# An antibody against a cupin domain, one substitution at a time

How can an antibody hold a surface where acidic, basic and greasy side chains lie close together? Covering the hydrophobic patches can also strip water from neighboring charges, which then need partners. That was the problem posed by a site, mostly strands and loops, on a cupin type-2 domain-containing protein from an Acidobacteriota bacterium. All the structures and binding effects described here were computed, and none was measured.

The target: MTVNMFDELMEKEQMPGFKGRFVHTDRMTIVRWDIAEGAVLPEHSHSQEQITTILSGEFEMVIDGQPHQMVEGSVAVIPSNTVHKGRALTACRAFDVWSPVRDDYQ

The starting antibody Fv: VH: QVQLQQSGGGSVKPGGSLKLSCSASGFTITSYYMSWVRQTPEKRLEWVASMFSDRGQDYPDTVKGRFTISRDTVKNIVYLQMSSLRSEDTAMYYCVRFELGSAYWGQGTTVTVSS VL: DVLLTQTPLSLPVSLGEQASISCRSSQSLPKVFGGYYLEWYLQKPGQSPKLLIYKASDRASGVPDRFSGSGSGTDFTLKISRVEAEDLGIYYCFQRLYFPYTFGGGTKLEIK

Modelled complex:
């Protein structure tokens, strides 16, 4: 289907406390996350560049060693191969976009 | 170059309080998970606190409400405030910087809780 | 809580022998970012613990290649191909993916 509702997509718990609903195209991956309060995003990097938007809640990130507080409406750009990690202060909803496709999430 | 220098241990009676200090050099504590791990006399290791930020703190149920991890980002010091201490809190307390592929441990500080 | 059960509790060896230490998790650890967030530490007498293995199989910097880690899910193993005197001490597995973070009970490697 060309048009979908996120709520109708399969939910996948990709890591503890990170439940995502994914859309993959030839060139991009998009996910809507429901993130549990206190969930930890483990330290990692990937070749895909990433944009993270916080739709609700408070999420803390360390991007390239620099701490950031992210709240509703915050947008972060994470360049290719940049080390990042994070922690949800509250339950969060977030929107991530990668380019190219996050093959490891398929 | 990374060093964690600990201080503040000692002996207290049950119900007492202590504050442990961990002075970090060679890195900025705000870029890392800073943790406290204790080793009991039976040589069991127990994680007791981690701090991502001033609002991002985590504890196991065994110490939640009694222990508080905190920091001074100007002095680059991590603290463990311990209150309502019990005999089972007797241990060697380590300050630890955990990261992927590395871990840096302080020298340890002994805490003894006895009548 | 994730319980990590180590076996054996004590492992007597002769120098130059192989050693194998098991860590069993009470629940399956998922593969995250290409690995299992399961670590191995060695605590030599009178010292702080030192990281040997992370992500179940990757050696920390400076760790000799006689140390190897393997496993998945609930079953993880540390192997030492030829035990040397400096390898004696207590080995701990550690998971830091699920709160609370938990250590195994330890395995004491000692001379036969």
């Amino acid at each position: 289907m060309t048009v979908n509702m996120f709520d109708e997509l399969m939910e996948k718990e990709q890591m503890p406390g990170f439940k995502g609903r994914f859309v993959h195209t030839d060139r991009m991956t998009i996910v809507r996350w429901d993130i549990a309060e206190g969930a930890v995003l483990p330290e990692h990097s990937h070749s895909q560049e990433q944009i993270t938007t916080i739709l609700s809640g408070e999420f803390e990130m360390v991007i390239d060693g620099q701490p950031h507080q992210m709240v509703e409406g915050s947008v972060a750009v994470i360049p290719s191969n940049t080390v990042h990690k994070g922690r949800a202060l509250t339950a969060c909803r977030a929107f991530d976009v990668w380019s190219p496709v996050r093959d490891d999430y398929q | 170059q990374v060093q964690l220098q600990q201080s503040g241990g000692g002996s207290v009676k049950p119900g007492g309080s202590l504050k442990l200090s961990c002075s970090a050099s060679g890195f900025t504590i705000t870029s890392y998970y800073m943790s406290w791990v204790r080793q009991t006399p039976e040589k069991r290791l127990e994680w007791v606190a981690s701090m991502f930020s001033d609002r991002g703190q985590d504890y196991p149920d065994t110490v939640k409400g009694r222990f508080t991890i905190s920091r001074d980002t100007v002095k680059n010091i991590v603290y463990l405030q311990m209150s309502s201490l019990r005999s089972e809190d007797t241990a060697m307390y380590y300050c630890v910087r955990f990261e992927l592929g590395s871990a840096y441990w302080g020298q340890g500080t002994t805490v003894t809780v006895s009548s | 809580d994730v319980l990590l059960t180590q076996t054996p509790l004590s492992l007597p060896v002769s120098l130059g022998e192989q050693a194998s230490i098991s860590c069993r998790s009470s629940q399956s650890l998922p593969k995250v970012f290409g690995g299992y967030y399961l670590e191995w530490y060695l605590q030599k007498p009178g010292q702080s613990p030192k990281l040997l293995i992370y992500k179940a199989s990757d050696r920390a910097s400076g760790v000799p290649d006689r140390f190897s880690g393997s496993g998945s899910g609930t079953d993880f193993t540390l192997k030492i191909s030829r035990v040397e005197a400096e390898d004696l001490g207590i080995y701990y597995c550690f998971q830091r993916l699920y709160f609370p973070y938990t250590f195994g009970g330890g395995t004491k490697l000692e001379i036969k």

Residues are numbered sequentially along each chain, not by an antibody convention.

## Round 1: Heavy-chain Asp58→Ser

We began in CDR-H2, where heavy-chain Asp58 formed a salt bridge with target Arg87. With serine there, predicted binding was greatly reduced. No reliable pose emerged, but a short, neutral hydroxyl presumably could not replace the carboxylate as arginine's partner.

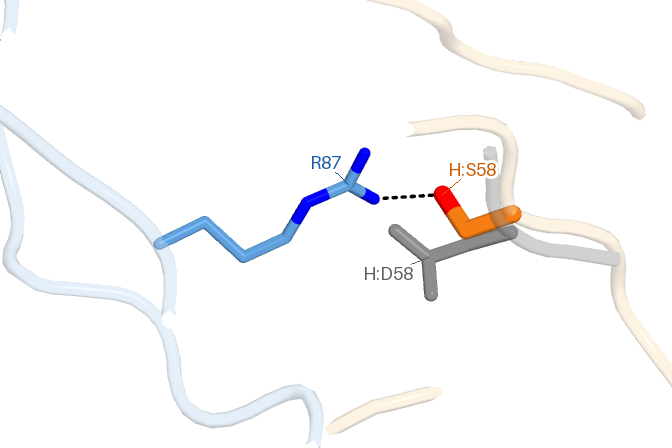
Heavy-chain Asp58→Ser beside target Arg87, with the old side chain gray, the new one orange and the target blue. In every panel, a dashed line is a polar contact in that particular model; the discussion ignores those that don't recur across predictions.

## Round 2: Light-chain Phe33→Thr

In CDR-L1, light-chain Phe33 lay against target Met15, Leu41, Pro42 and His44. Threonine made a poorer predicted binder. It kept His44 and hydrogen-bonded to target Tyr105 but lost the rest, while heavy-chain Ser31 lost its backbone hydrogen bond to target Lys85. The new polar contact apparently did not repay the lost hydrophobic cover.

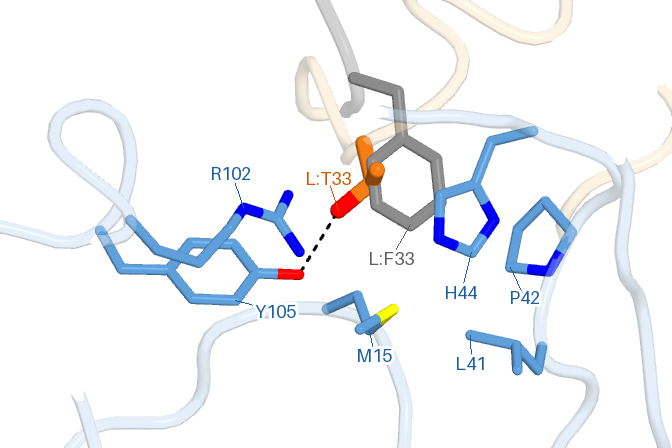
Light-chain Phe33→Thr with target Met15, Leu41, Pro42, His44 and Tyr105.

## Round 3: Heavy-chain Thr30→Leu and light-chain Leu97→Tyr

Heavy-chain Thr30, in CDR-H1, only grazed target Val62 and Pro67, while light-chain Leu97, in CDR-L3, rested on target Pro16. Together the substitutions were predicted to destabilize the complex severely, and the pose became uncertain. Both added bulk, so crowding was plausible, but neither could be blamed individually.

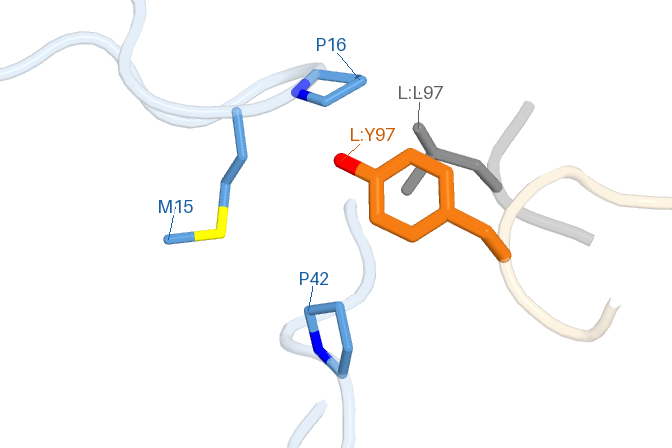
Light-chain Leu97→Tyr with target Met15, Pro16 and Pro42.

## Round 4: Heavy-chain Asp58→Glu

Next, the aspartate paired with target Arg87 was lengthened by one carbon. The modelled interaction got weaker. Glutamate kept the salt bridge and leaned on Arg87, and heavy-chain Tyr33 reached target Lys85. However, heavy-chain Phe52 came off target Glu60 and Val62, and the heavy-chain Ser31 bond to Lys85 disappeared. Taken with serine, this suggested that both charge and length mattered.

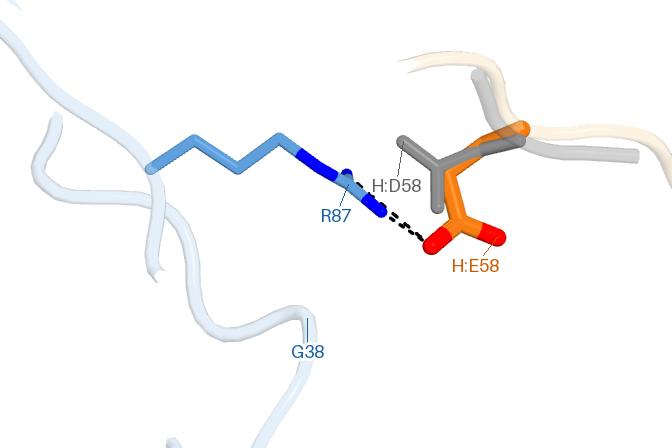
Heavy-chain Asp58→Glu with target Gly38 and Arg87.

## Round 5: Heavy-chain Tyr33→Trp

Heavy-chain Tyr33, in CDR-H1, sat against target Val40. Tryptophan left predicted binding essentially unchanged, and the substitution was not kept. The larger ring touched target Gly86 and Arg87 as well as Val40, but heavy-chain Ser31 again lost its bond to target Lys85. Gain and loss may have cancelled.

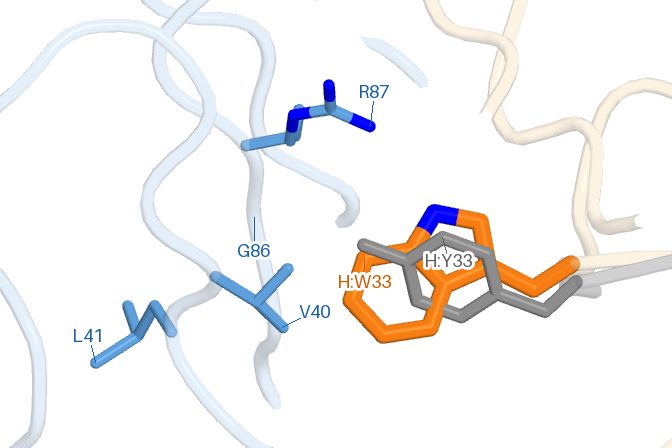
Heavy-chain Tyr33→Trp with target Val40, Leu41, Gly86 and Arg87.

## Round 6: Heavy-chain Glu99→Arg

In CDR-H3, heavy-chain Glu99 lay close to target Glu43, acid beside acid. When its charge was reversed, predicted affinity was lower. The antibody could not be placed with confidence, so no new salt bridge could be claimed. Perhaps arginine was too long for the space, whatever its charge offered.

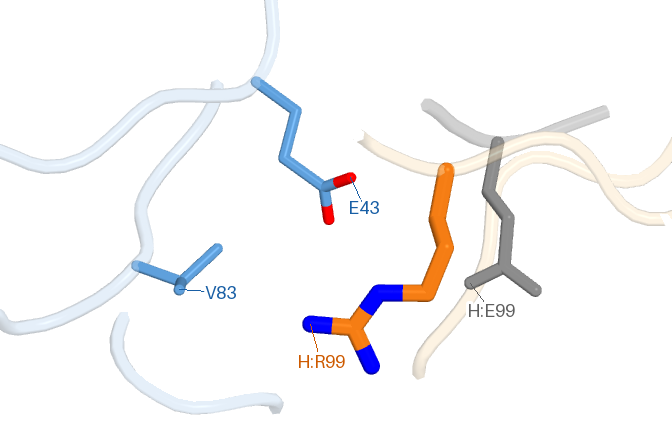
Heavy-chain Glu99→Arg with target Glu43 and Val83.

## Round 7: Heavy-chain Phe52→His

Heavy-chain Phe52, in CDR-H2, spread across target Glu60, Val62, Gly86 and Arg87. Histidine was predicted to destabilize the complex. It stayed on Glu60 and Val62 and hydrogen-bonded to Glu60, but let go of Gly86 and Arg87, and the heavy-chain Ser31 bond to target Lys85 was lost. These strands seemed to suit a broader, nonpolar ring.

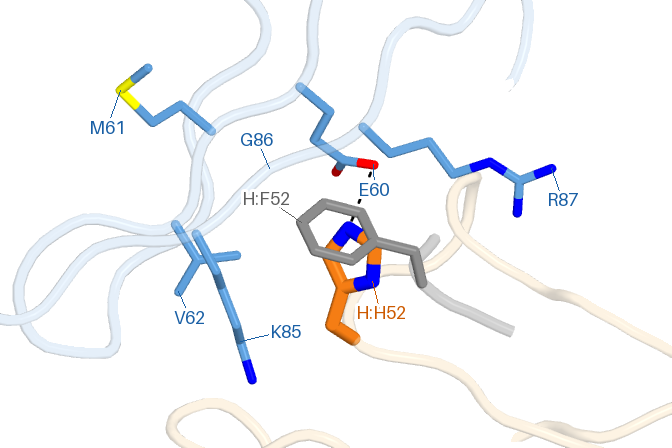
Heavy-chain Phe52→His with target Glu60, Val62, Gly86 and Arg87.

## Round 8: Heavy-chain Ser53→Pro

One position along, heavy-chain Ser53 hydrogen-bonded to target Glu60. Predicted binding was reduced with proline, and the model settled on no dependable pose. Losing the hydroxyl probably cost that bond, and the ring may also have strained the loop.

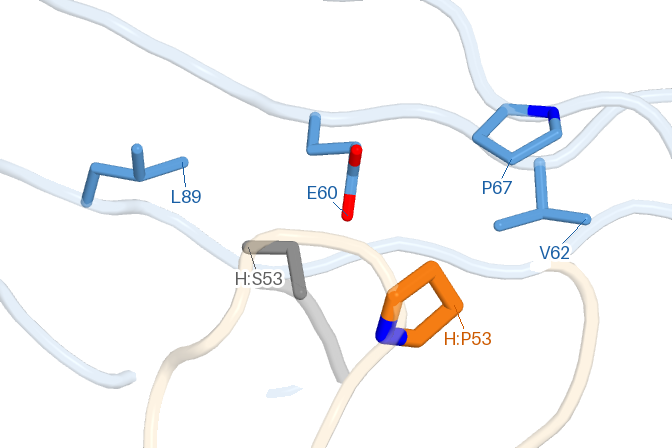
Heavy-chain Ser53→Pro with target Glu60, Val62, Pro67 and Leu89.

## Round 9: Heavy-chain Gln57→Pro

Heavy-chain Gln57, also in CDR-H2, used its backbone to hydrogen-bond with target Arg87. The proline variant was a far poorer predicted binder. Its placement was unreliable, but proline lacks an amide hydrogen and restricts the backbone, so it may have distorted the stretch that also carried heavy-chain Asp58.

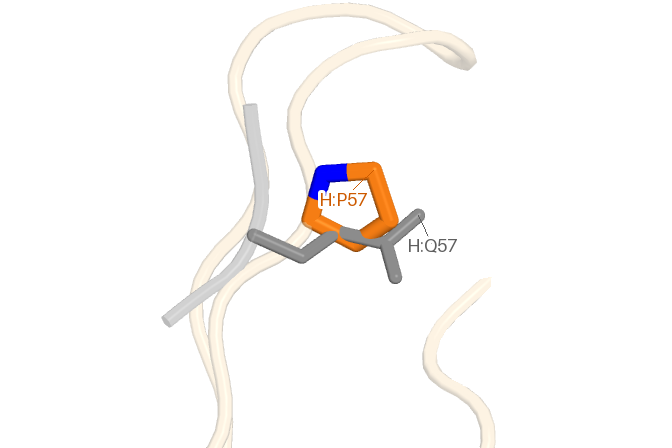
Heavy-chain Gln57→Pro, with no target residue near enough to draw.

## Round 10: Heavy-chain Ser53→Lys and light-chain Phe99→Ile

This round replaced both the serine bonded to target Glu60 and light-chain Phe99, which met target Val40 from CDR-L3. Predicted affinity was much lower, and no trustworthy pose remained. Lysine might have been too long, or isoleucine too short, but their effects could not be separated.

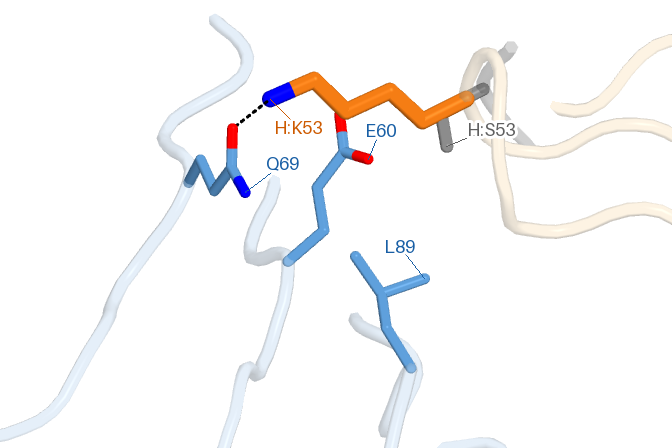
Heavy-chain Ser53→Lys with target Glu60, Gln69 and Leu89.

## Round 11: Light-chain Phe33→Leu

We returned to the ring covering target Met15, Leu41, Pro42 and His44. With leucine, predicted binding was improved, and this became the best design so far. Leucine gave up Leu41 but, unlike threonine, held Met15 and Pro42 along with His44. The patch seemed to need hydrophobic reach without requiring a ring, though the contacts did not explain leucine's advantage over phenylalanine.

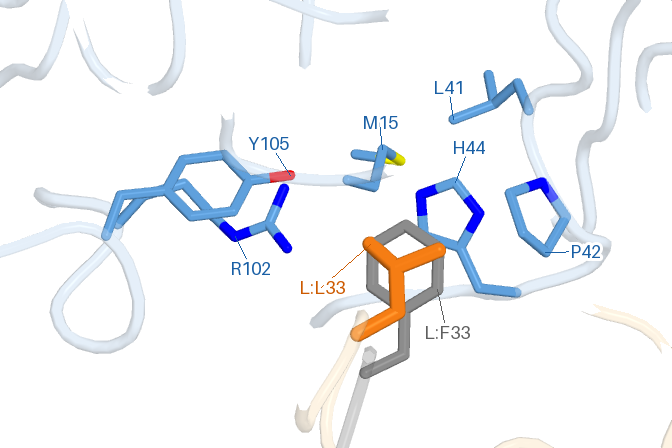
Light-chain Phe33→Leu with target Met15, Leu41, Pro42 and His44.

## Round 12: Light-chain Phe99→Trp

On that new background, the phenylalanine against target Val40 was enlarged. The modelled interaction got weaker, so phenylalanine stayed. Tryptophan made no consistent contact with the target, which suggested that the bigger ring could not settle into the same spot.

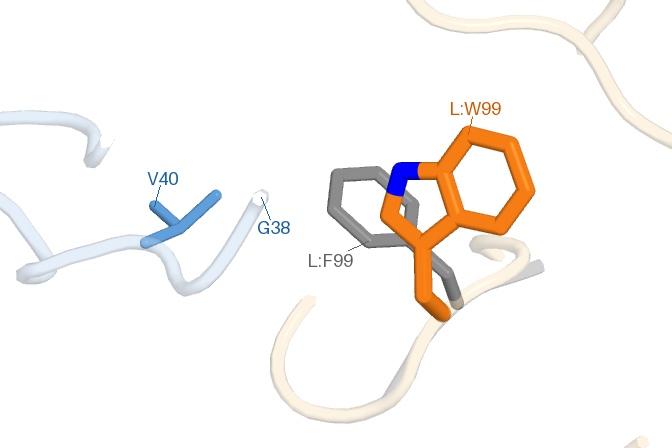
Light-chain Phe99→Trp with target Gly38 and Val40.

## Round 13: Heavy-chain Glu99→Ser

In the best design so far, heavy-chain Glu99 only brushed target Glu43. Serine was predicted to stabilize the complex and was carried forward. It too scarcely touched Glu43, so no new contact explained the gain. A small, neutral residue may have eased repulsion without bringing arginine's bulk.

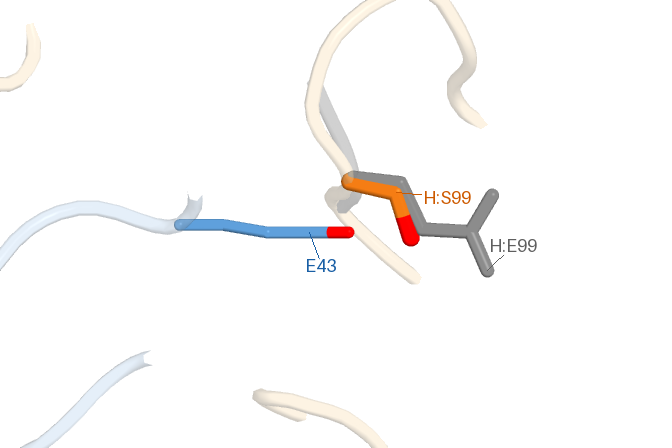
Heavy-chain Glu99→Ser beside target Glu43.

## Round 14: Heavy-chain Gln57→Lys

This substitution revisited the glutamine whose backbone bonded to target Arg87. Predicted affinity was higher, and lysine joined the best design so far. Unlike proline, it left an ordinary backbone, and the hydrogen bond persisted. The contacts did not account for the improvement, although longer-range attraction to the target's acidic residues was possible.

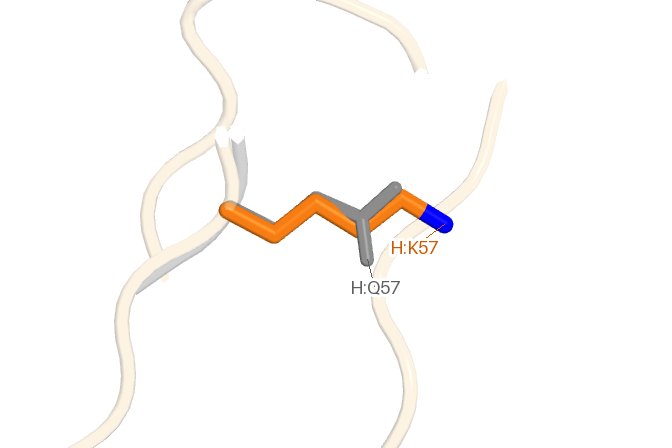
Heavy-chain Gln57→Lys, with no target residue close enough to show.

## Round 15: Heavy-chain Tyr33→Thr and Gly56→Ala

Heavy-chain Tyr33 rested on target Val40, while heavy-chain Gly56, in CDR-H2, hardly reached target Arg87 and Leu89. The pair gave a better predicted binder, and both were kept. Threonine left Val40 and only skimmed target Lys85, whereas alanine settled against Arg87.

Elsewhere, heavy-chain Phe52 lost a contact with target Met61. Hydrogen bonds also went, from the heavy-chain Lys57 backbone to Arg87 and from light-chain Tyr37 to the backbone of target Glu43. Alanine's methyl group may have helped, but neither substitution was tested alone.

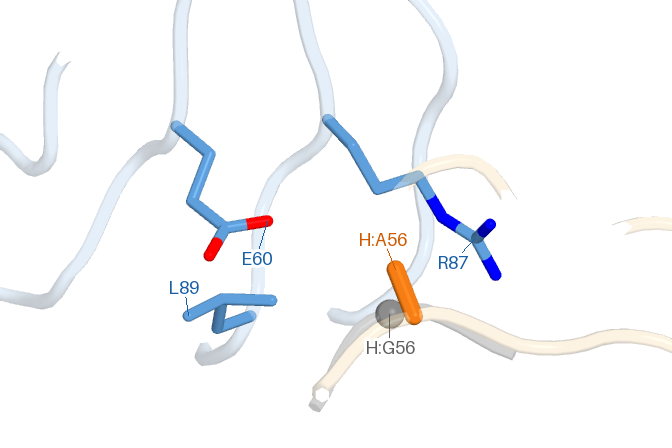
Heavy-chain Gly56→Ala with target Glu60, Arg87 and Leu89.

## The resulting design

The best design overall combined light-chain Phe33→Leu with heavy-chain Tyr33→Thr, Gly56→Ala, Gln57→Lys and Glu99→Ser. Its predicted affinity was much higher than at the start, and its interface was confidently modelled.

Its sequence: VH: QVQLQQSGGGSVKPGGSLKLSCSASGFTITSYTMSWVRQTPEKRLEWVASMFSDRAKDYPDTVKGRFTISRDTVKNIVYLQMSSLRSEDTAMYYCVRFSLGSAYWGQGTTVTVSS VL: DVLLTQTPLSLPVSLGEQASISCRSSQSLPKVLGGYYLEWYLQKPGQSPKLLIYKASDRASGVPDRFSGSGSGTDFTLKISRVEAEDLGIYYCFQRLYFPYTFGGGTKLEIK

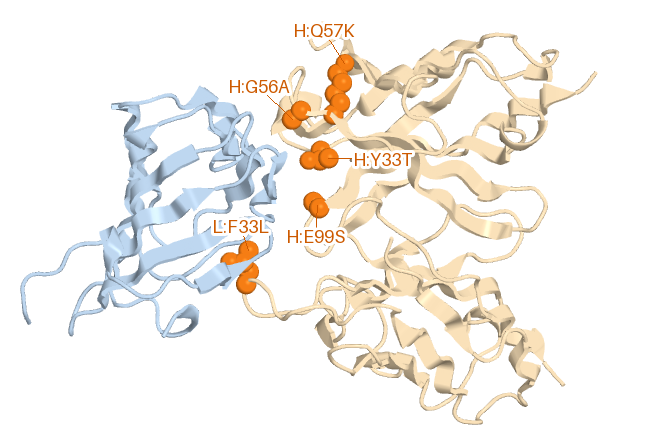
The final complex, with the target pale blue, the antibody pale orange and the changed side chains as orange spheres.

## What this target wants

On the target's strands, the predictions favored a CDR-H2 with a broad nonpolar ring at heavy-chain 52, a small hydroxyl at 53 for target Glu60, and a short acid at 58 for target Arg87. They also favored lysine at 57, and alanine at 56 in combination with threonine at 33. Near target Glu43, a small neutral residue suited heavy-chain 99.

In the light chain, they favored leucine at 33 over target Met15, Pro42 and His44, and phenylalanine at 99 against target Val40.

Other contacts persisted without being tested individually. Heavy-chain Ser31 met target Gly65 and Lys85, heavy-chain Arg55 paired with target Glu58, and heavy-chain Leu100 bonded through its backbone to target Glu43. Light-chain Val32 and Tyr37 covered target Met15 and Pro42, while light-chain Leu97 and Tyr98 shared target Pro16.

The predictions disfavored proline at heavy-chain 53 or 57, neutralizing or lengthening heavy-chain Asp58, and greater bulk at position 99 of either chain. Above all, they favored keeping the hydrophobic patches covered over trading that cover for an extra hydrogen bond.